Target, a bacterial member of the family of nitrogen fixation protein NifU and related proteins: MIDDLRELYQEVILDHGKNPRNFRHPDDANREAKGENPMCGDRFMVYLTLKDGVVDDVAFQGRGCAISTASASMMTELVHGKTAEEAETLFHAFHELCTQDEPDIPEGVDDETMEKLMVMSGVRQFPVRVKCATLAWHAMNAALHGEATASSDQY

Starting minibinder: SEEEFKEEFEEQFKKAGEEKDIDKMWQIFIMYMASAPLDNGIDTSDFEKDSKELLKEIKNLKSKLSKEEAEKYYDKMKKIVDKYIKKIEKQ

All structures and outcomes here are computed rather than measured, with binding predicted from how a model scores the interface.

## Mutant 1

Q: Binder Gln12 grazes target Gln125, while Met31 nestles among target Tyr9, Ile13, Ile67, Gly122, Val123 and Phe126. How does Q12M/M31L compare with the start?

A: It scores about the same, so the start remains the running best. Met12 rests against target Gln125 and Phe126, but Leu31 keeps only Ile13, Gly122 and Phe126. A gain at one site may offset a loss at the other.

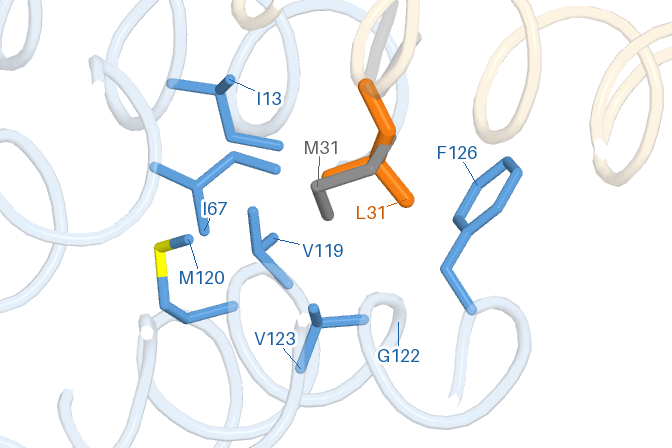
M31L near target Ile13, Ile67 and Phe126, with the old side chain gray, the new one orange and target residues blue. In every panel, a dashed line is a polar contact in that particular model; some don't hold up in repeat predictions, and the text doesn't count them.

## Mutant 2

Q: Binder Glu8 lies against target Phe126, and loop residue Lys62 brushes target Arg6. What does E8Q/K62P do?

A: It scores far above the start and becomes the running best. Gln8 contacts target Phe126, Pro127 and Val128 and hydrogen-bonds to the Val128 backbone, while binder Phe5 gains target Ile67. Pro62 stays peripheral. A neutral amide, able to donate a hydrogen bond, probably suits this nonpolar loop better than a carboxylate, though the mutations are not separated here.

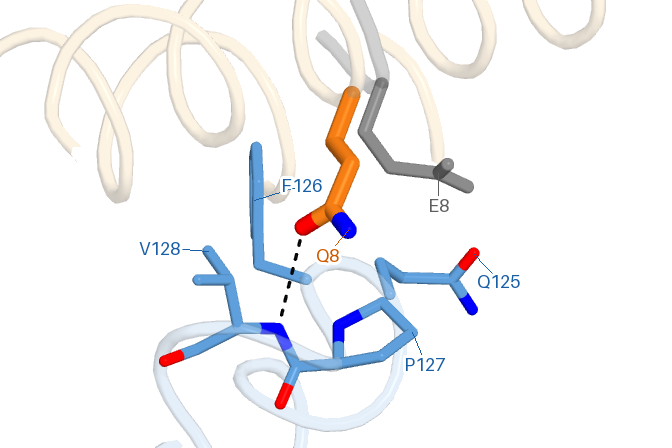
E8Q beside target Phe126, Pro127 and Val128.

## Mutant 3

Q: Binder Gln12 now leans on target Gln125, and Ser63 hardly reaches target Arg6. How does Q12R/S63R fare?

A: The score is about level, and the running best stays. Arg12 hydrogen-bonds to the backbone of target Gln125, while Arg63 remains marginal. Trading packing for a hydrogen bond here seems to bring little.

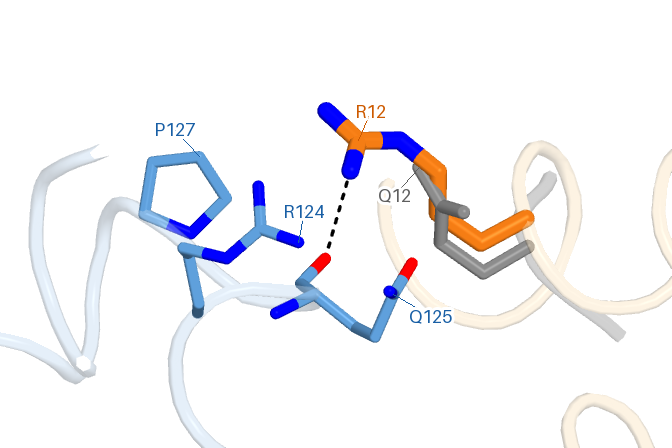
Q12R with target Arg124, Gln125 and Pro127.

## Mutant 4

Q: Binder Gln8 holds the target loop from Phe126 to Val128, and Ser35, in helix 2, meets target Ile67. What follows from Q8L/S35F?

A: The mutant underperforms the running best in silico. Phe35 spreads over target Ile13, Ala66, Ile67, Ala70 and Met120, but Leu8 loses target Val128 and its hydrogen bond. Binder Glu4 and Phe5 also leave that residue, suggesting that the added packing does not repay a loosened loop.

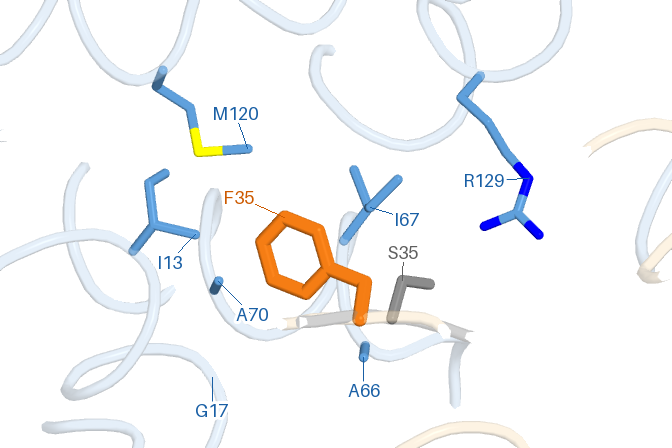
S35F among target Ile13, Ala66, Ile67, Ala70 and Met120.

## Mutant 5

Q: Binder Met31 fills a patch formed by target Ile13, Ile67, Met120, Gly122, Val123 and Phe126, and the Leu61 backbone hydrogen-bonds to target Arg6. Where does M31F/L61V land?

A: It roughly ties with the running best and is not kept. Phe31 retains those partners and adds target Tyr9, so the patch apparently accepts an aromatic ring. Val61 preserves the bond, as expected for a main-chain interaction.

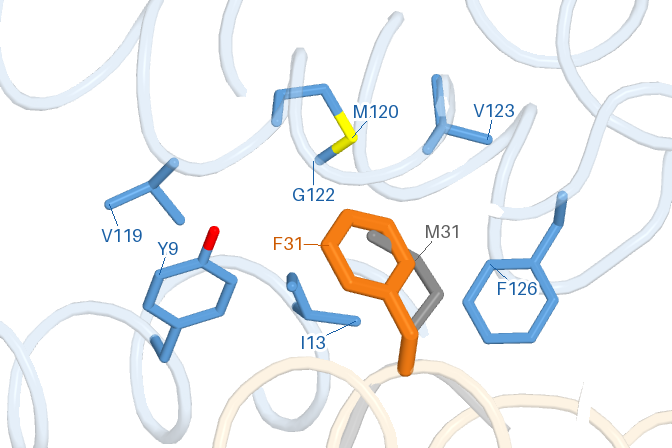
M31F with target Tyr9, Ile13, Met120 and Phe126.

## Mutant 6

Q: Binder Phe5, in helix 1, touches target Ile67, Phe126, Val128 and Arg129, and Ala34 faces target Ile13 and Leu14. What happens with F5D/A34L?

A: By the model, this mutant is far less likely to bind than the running best. Asp5 makes only a salt bridge to target Arg129, while Leu34 keeps alanine's partners. Losing the ring's nonpolar packing is the likelier cause, although crowding by leucine may contribute.

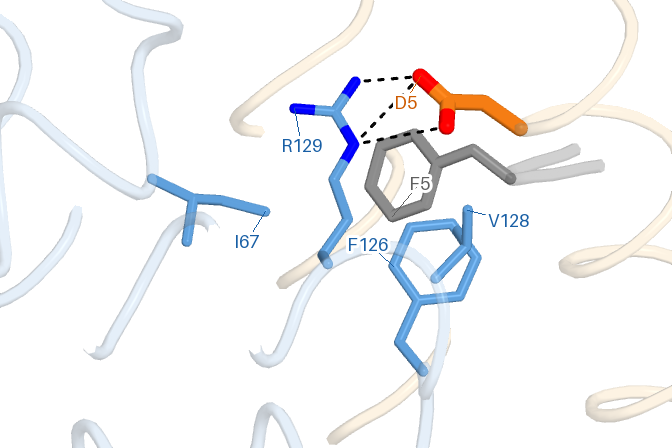
F5D near target Ile67, Phe126, Val128 and Arg129.

## Mutant 7

Q: Binder Gln12 sits on target Gln125, and Tyr32 skims target Phe126. What is the effect of Q12H/Y32F?

A: It is far inferior to the running best by the score. His12 keeps target Gln125 and hydrogen-bonds to its backbone, but Phe32 makes no lasting contact. Binder Gln8 loses its bond to target Val128, and Phe5 loses target Ile67. Helix 1 may have shifted, though the contacts do not show which mutation is responsible.

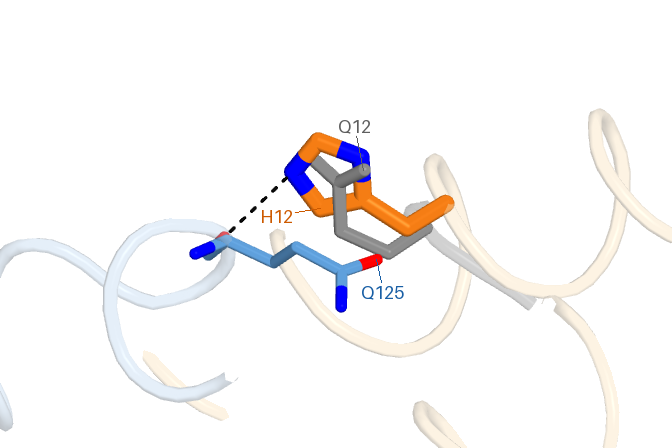
Q12H next to target Gln125.

## Mutant 8

Q: Binder Met31 occupies the patch around target Ile13, Ile67 and Phe126, a turn away from Ala34 on target Ile13 and Leu14. How does M31P/A34V do?

A: It falls far below the running best in score. Pro31 reaches only target Phe126, while Val34 meets the same residues as alanine. Proline is short and lacks a backbone NH, so it probably both vacates the patch and distorts helix 2.

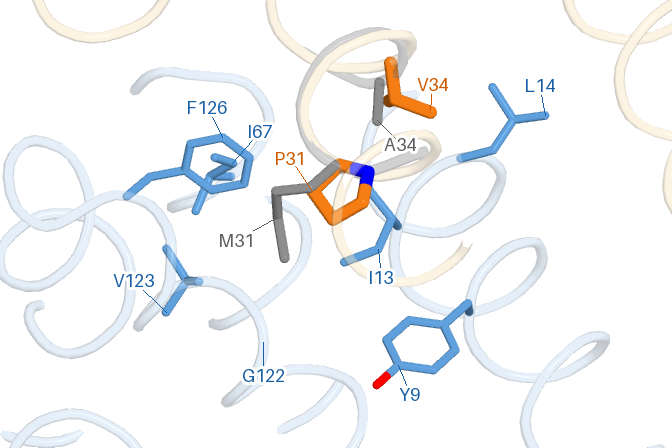
M31P/A34V with target Ile13, Leu14, Ile67 and Phe126.

## Mutant 9

Q: Binder Glu10 has no regular partner on the target, and Asp23, in helix 2, forms a salt bridge with target Arg6. What comes of E10L/D23N?

A: This mutant outperforms the running best in silico and replaces it. Asn23 hydrogen-bonds to target Arg6 and touches Ile2, while Leu10 stays off the interface. Binder Phe9 picks up target Phe126, and Trp26 picks up target Tyr9. A charge at position 23 appears unnecessary, and either mutation could help the helices settle.

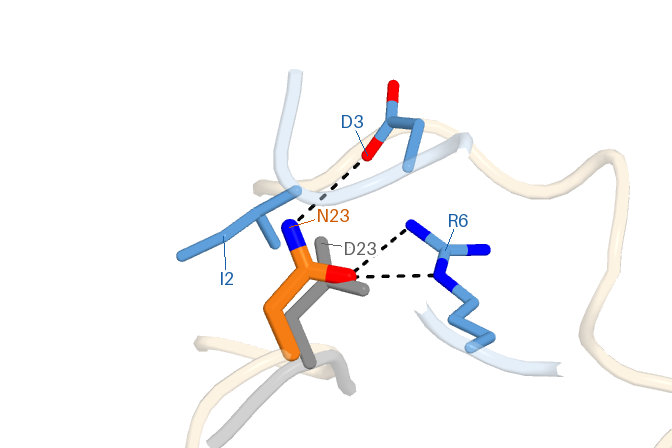
D23N beside target Ile2, Asp3 and Arg6.

## Mutant 10

Q: Binder Pro37 lies in helix 2 without a consistent target contact, and Pro62 just brushes target Arg6. How does P37L/P62K compare?

A: It is superior by the score and is carried forward. Neither new side chain properly engages the target, but binder Leu38 gains target Gly17 and Ala66, and Ile30 trades target Ile13 and Leu14 for Gln10. Removing a helical proline plausibly seats its neighbor better. The return of Lys62 also suggests that Gln8 drove the gain in mutant 2.

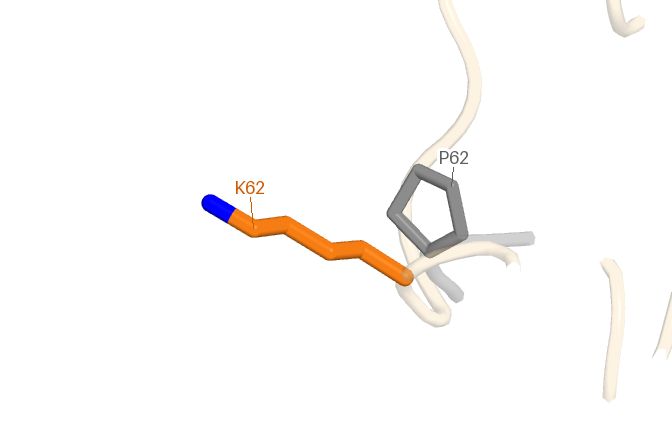
P62K, with no target residue near enough to draw.

## Mutant 11

Q: Binder Gln8 lies along target Phe126 to Val128, bonded to the loop's backbone, and Leu61 bonds to target Arg6 through its main chain. What does Q8Y/L61I give?

A: The mutant scores below the running best. Ile61 keeps its bond, whereas Tyr8 touches target Pro127 and Val128 but loses Phe126 and the hydrogen bond. As with leucine, a more hydrophobic side chain seems a poor substitute for the amide.

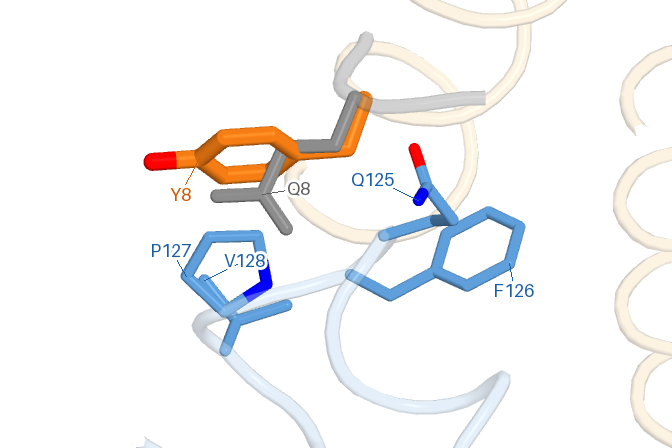
Q8Y alongside target Phe126, Pro127 and Val128.

## Mutant 12

Q: Binder Gln12 contacts target Gln125, while Asp39 touches target Cys65 and hydrogen-bonds to the Ala66 backbone. How does Q12A/D39L perform?

A: In silico, it underperforms the running best by a wide margin. Ala12 scarcely reaches target Gln125, and Leu39 has no stable partner. Leucine's side chain cannot hydrogen-bond, which probably costs helix 2 an anchor, though shortening residue 12 may add to the damage.

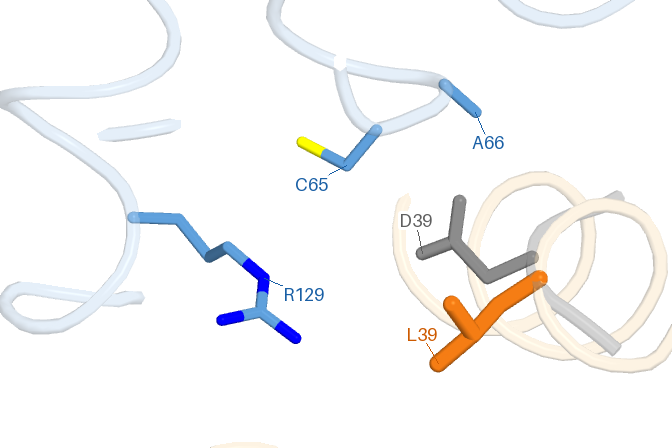
D39L near target Cys65, Ala66 and Arg129.

## Mutant 13

Q: Binder Gln27 hydrogen-bonds to target Tyr9 and touches Gly122, beside Met31 in the patch around target Ile13 and Phe126. What results from Q27W/M31F?

A: The model rates it less likely to bind than the running best. Trp27 covers target Tyr9, Ile13, Gly122, Val123 and Phe126 and bonds to the Val119 backbone. Phe31 exchanges target Met120 and Gly122 for Arg129, and binder Gln8 loses its hydrogen bond. Since Phe31 is tolerated in mutant 5, tryptophan, alone or with the second ring, probably overfills the site.

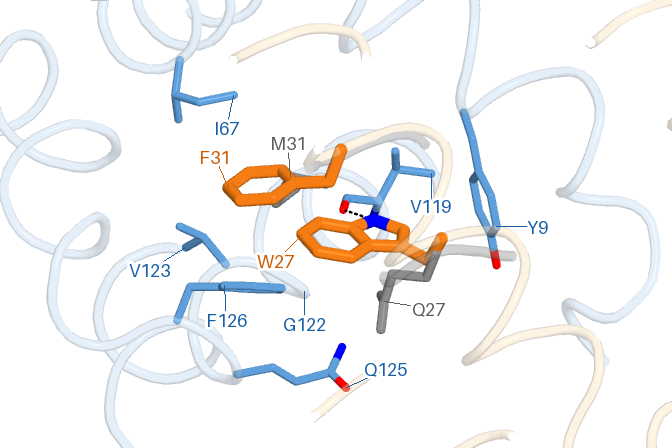
Q27W/M31F among target Tyr9, Val119, Gly122 and Phe126.

## Mutant 14

Q: Binder Phe5 spans target Ile67, Phe126, Val128 and Arg129, and Leu55, in helix 3, rests on target Arg6 and Glu7. Where does F5N/L55M stand?

A: It scores far below the running best. Met55 keeps leucine's partners, but Asn5 merely grazes target Arg129, and binder Gln8 loses its bond to target Val128. Together with mutant 6, this points to Phe5 as an anchor for helix 1.

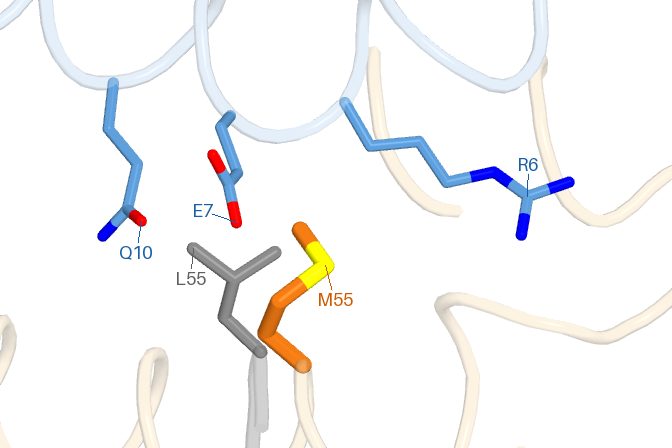
L55M with target Arg6, Glu7 and Gln10.

## Mutant 15

Q: Binder Ile28 meets target Gln125 and Phe126, and Leu38 meets target Gly17, Lys18 and Ala66. What does I28M/L38K change?

A: By the score, it is greatly inferior to the running best. Met28 contacts target Tyr9 instead, Lys38 finds no steady partner, and binder Thr44 loses target Leu14 and Lys18. Repulsion from target Lys18 is a plausible cause, as is lost packing at either site.

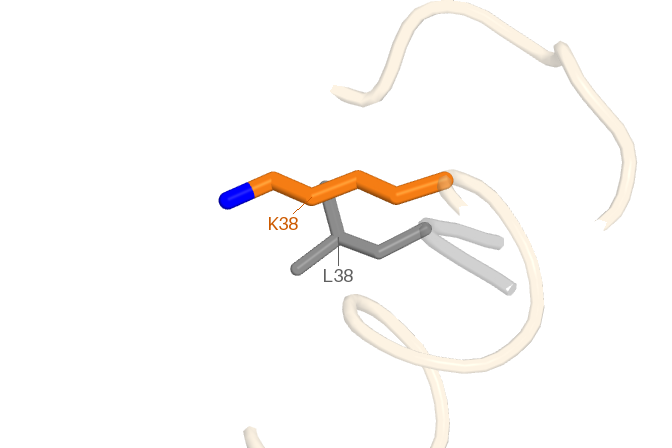
L38K, with the old binder overlaid on the new pose and no target residue close enough to show.

## Mutant 16

Q: Binder Ala34 touches target Ile13 and Leu14, while Glu48, in helix 3, touches target Leu14 and forms a salt bridge with Lys18. How does A34S/E48V turn out?

A: It scores on a par with the running best, which stays. Ser34 keeps both partners, while Val48 only skims target Gln10 and Leu14. The salt bridge and binder Thr44's bond to target Lys18 both disappear, so they seem dispensable here.

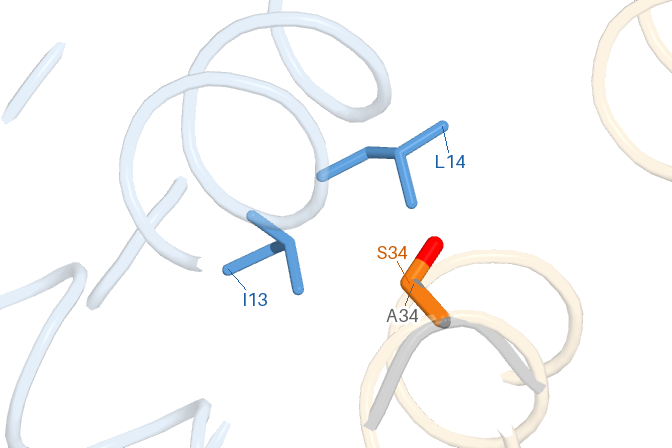
A34S beside target Ile13 and Leu14.

## What the predictions favor

The best design is mutant 10, which carries E8Q/E10L/D23N/P37L and scores far above the start, with a confidently predicted interface: SEEEFKEQFLEQFKKAGEEKDINKMWQIFIMYMASALLDNGIDTSDFEKDSKELLKEIKNLKSKLSKEEAEKYYDKMKKIVDKYIKKIEKQ

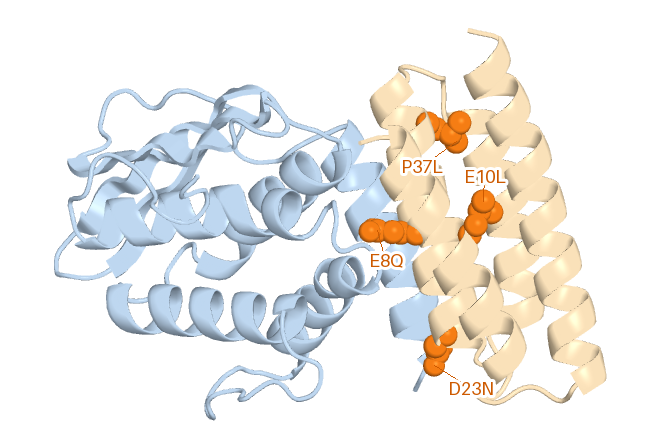
The final complex, with the target pale blue, the binder pale orange and side chains that differ from the start as orange spheres.

Against the target loop from Phe126 to Arg129, the predictions favor a large nonpolar side chain at binder position 5, as in Phe5, and an amide at position 8 that bonds to the target Val128 backbone. Many lower-scoring mutants lose that bond, even when Gln8 itself is unchanged.

On binder helix 2, they favor a hydrophobic residue at 31 for the patch around target Ile13, Ile67 and Phe126, with Leu or Phe tolerated in place of Met. Nonpolar Ile28 and Leu38, a small residue at 34, and hydrogen bonds from Gln27 to target Tyr9 and Asp39 to target Ala66 complete this face. Target Arg6 is held by binder Asn23, Trp26 and the main chain at 58 and 61.

Because the mutations come in pairs, individual roles remain inferences. The predictions disfavor small polar residues at binder position 5, proline within helix 2, bulky rings at both 27 and 31, a positive charge at 38 and leucine at 39. Extra contacts do not appear to pay when they loosen the hold on the target loop.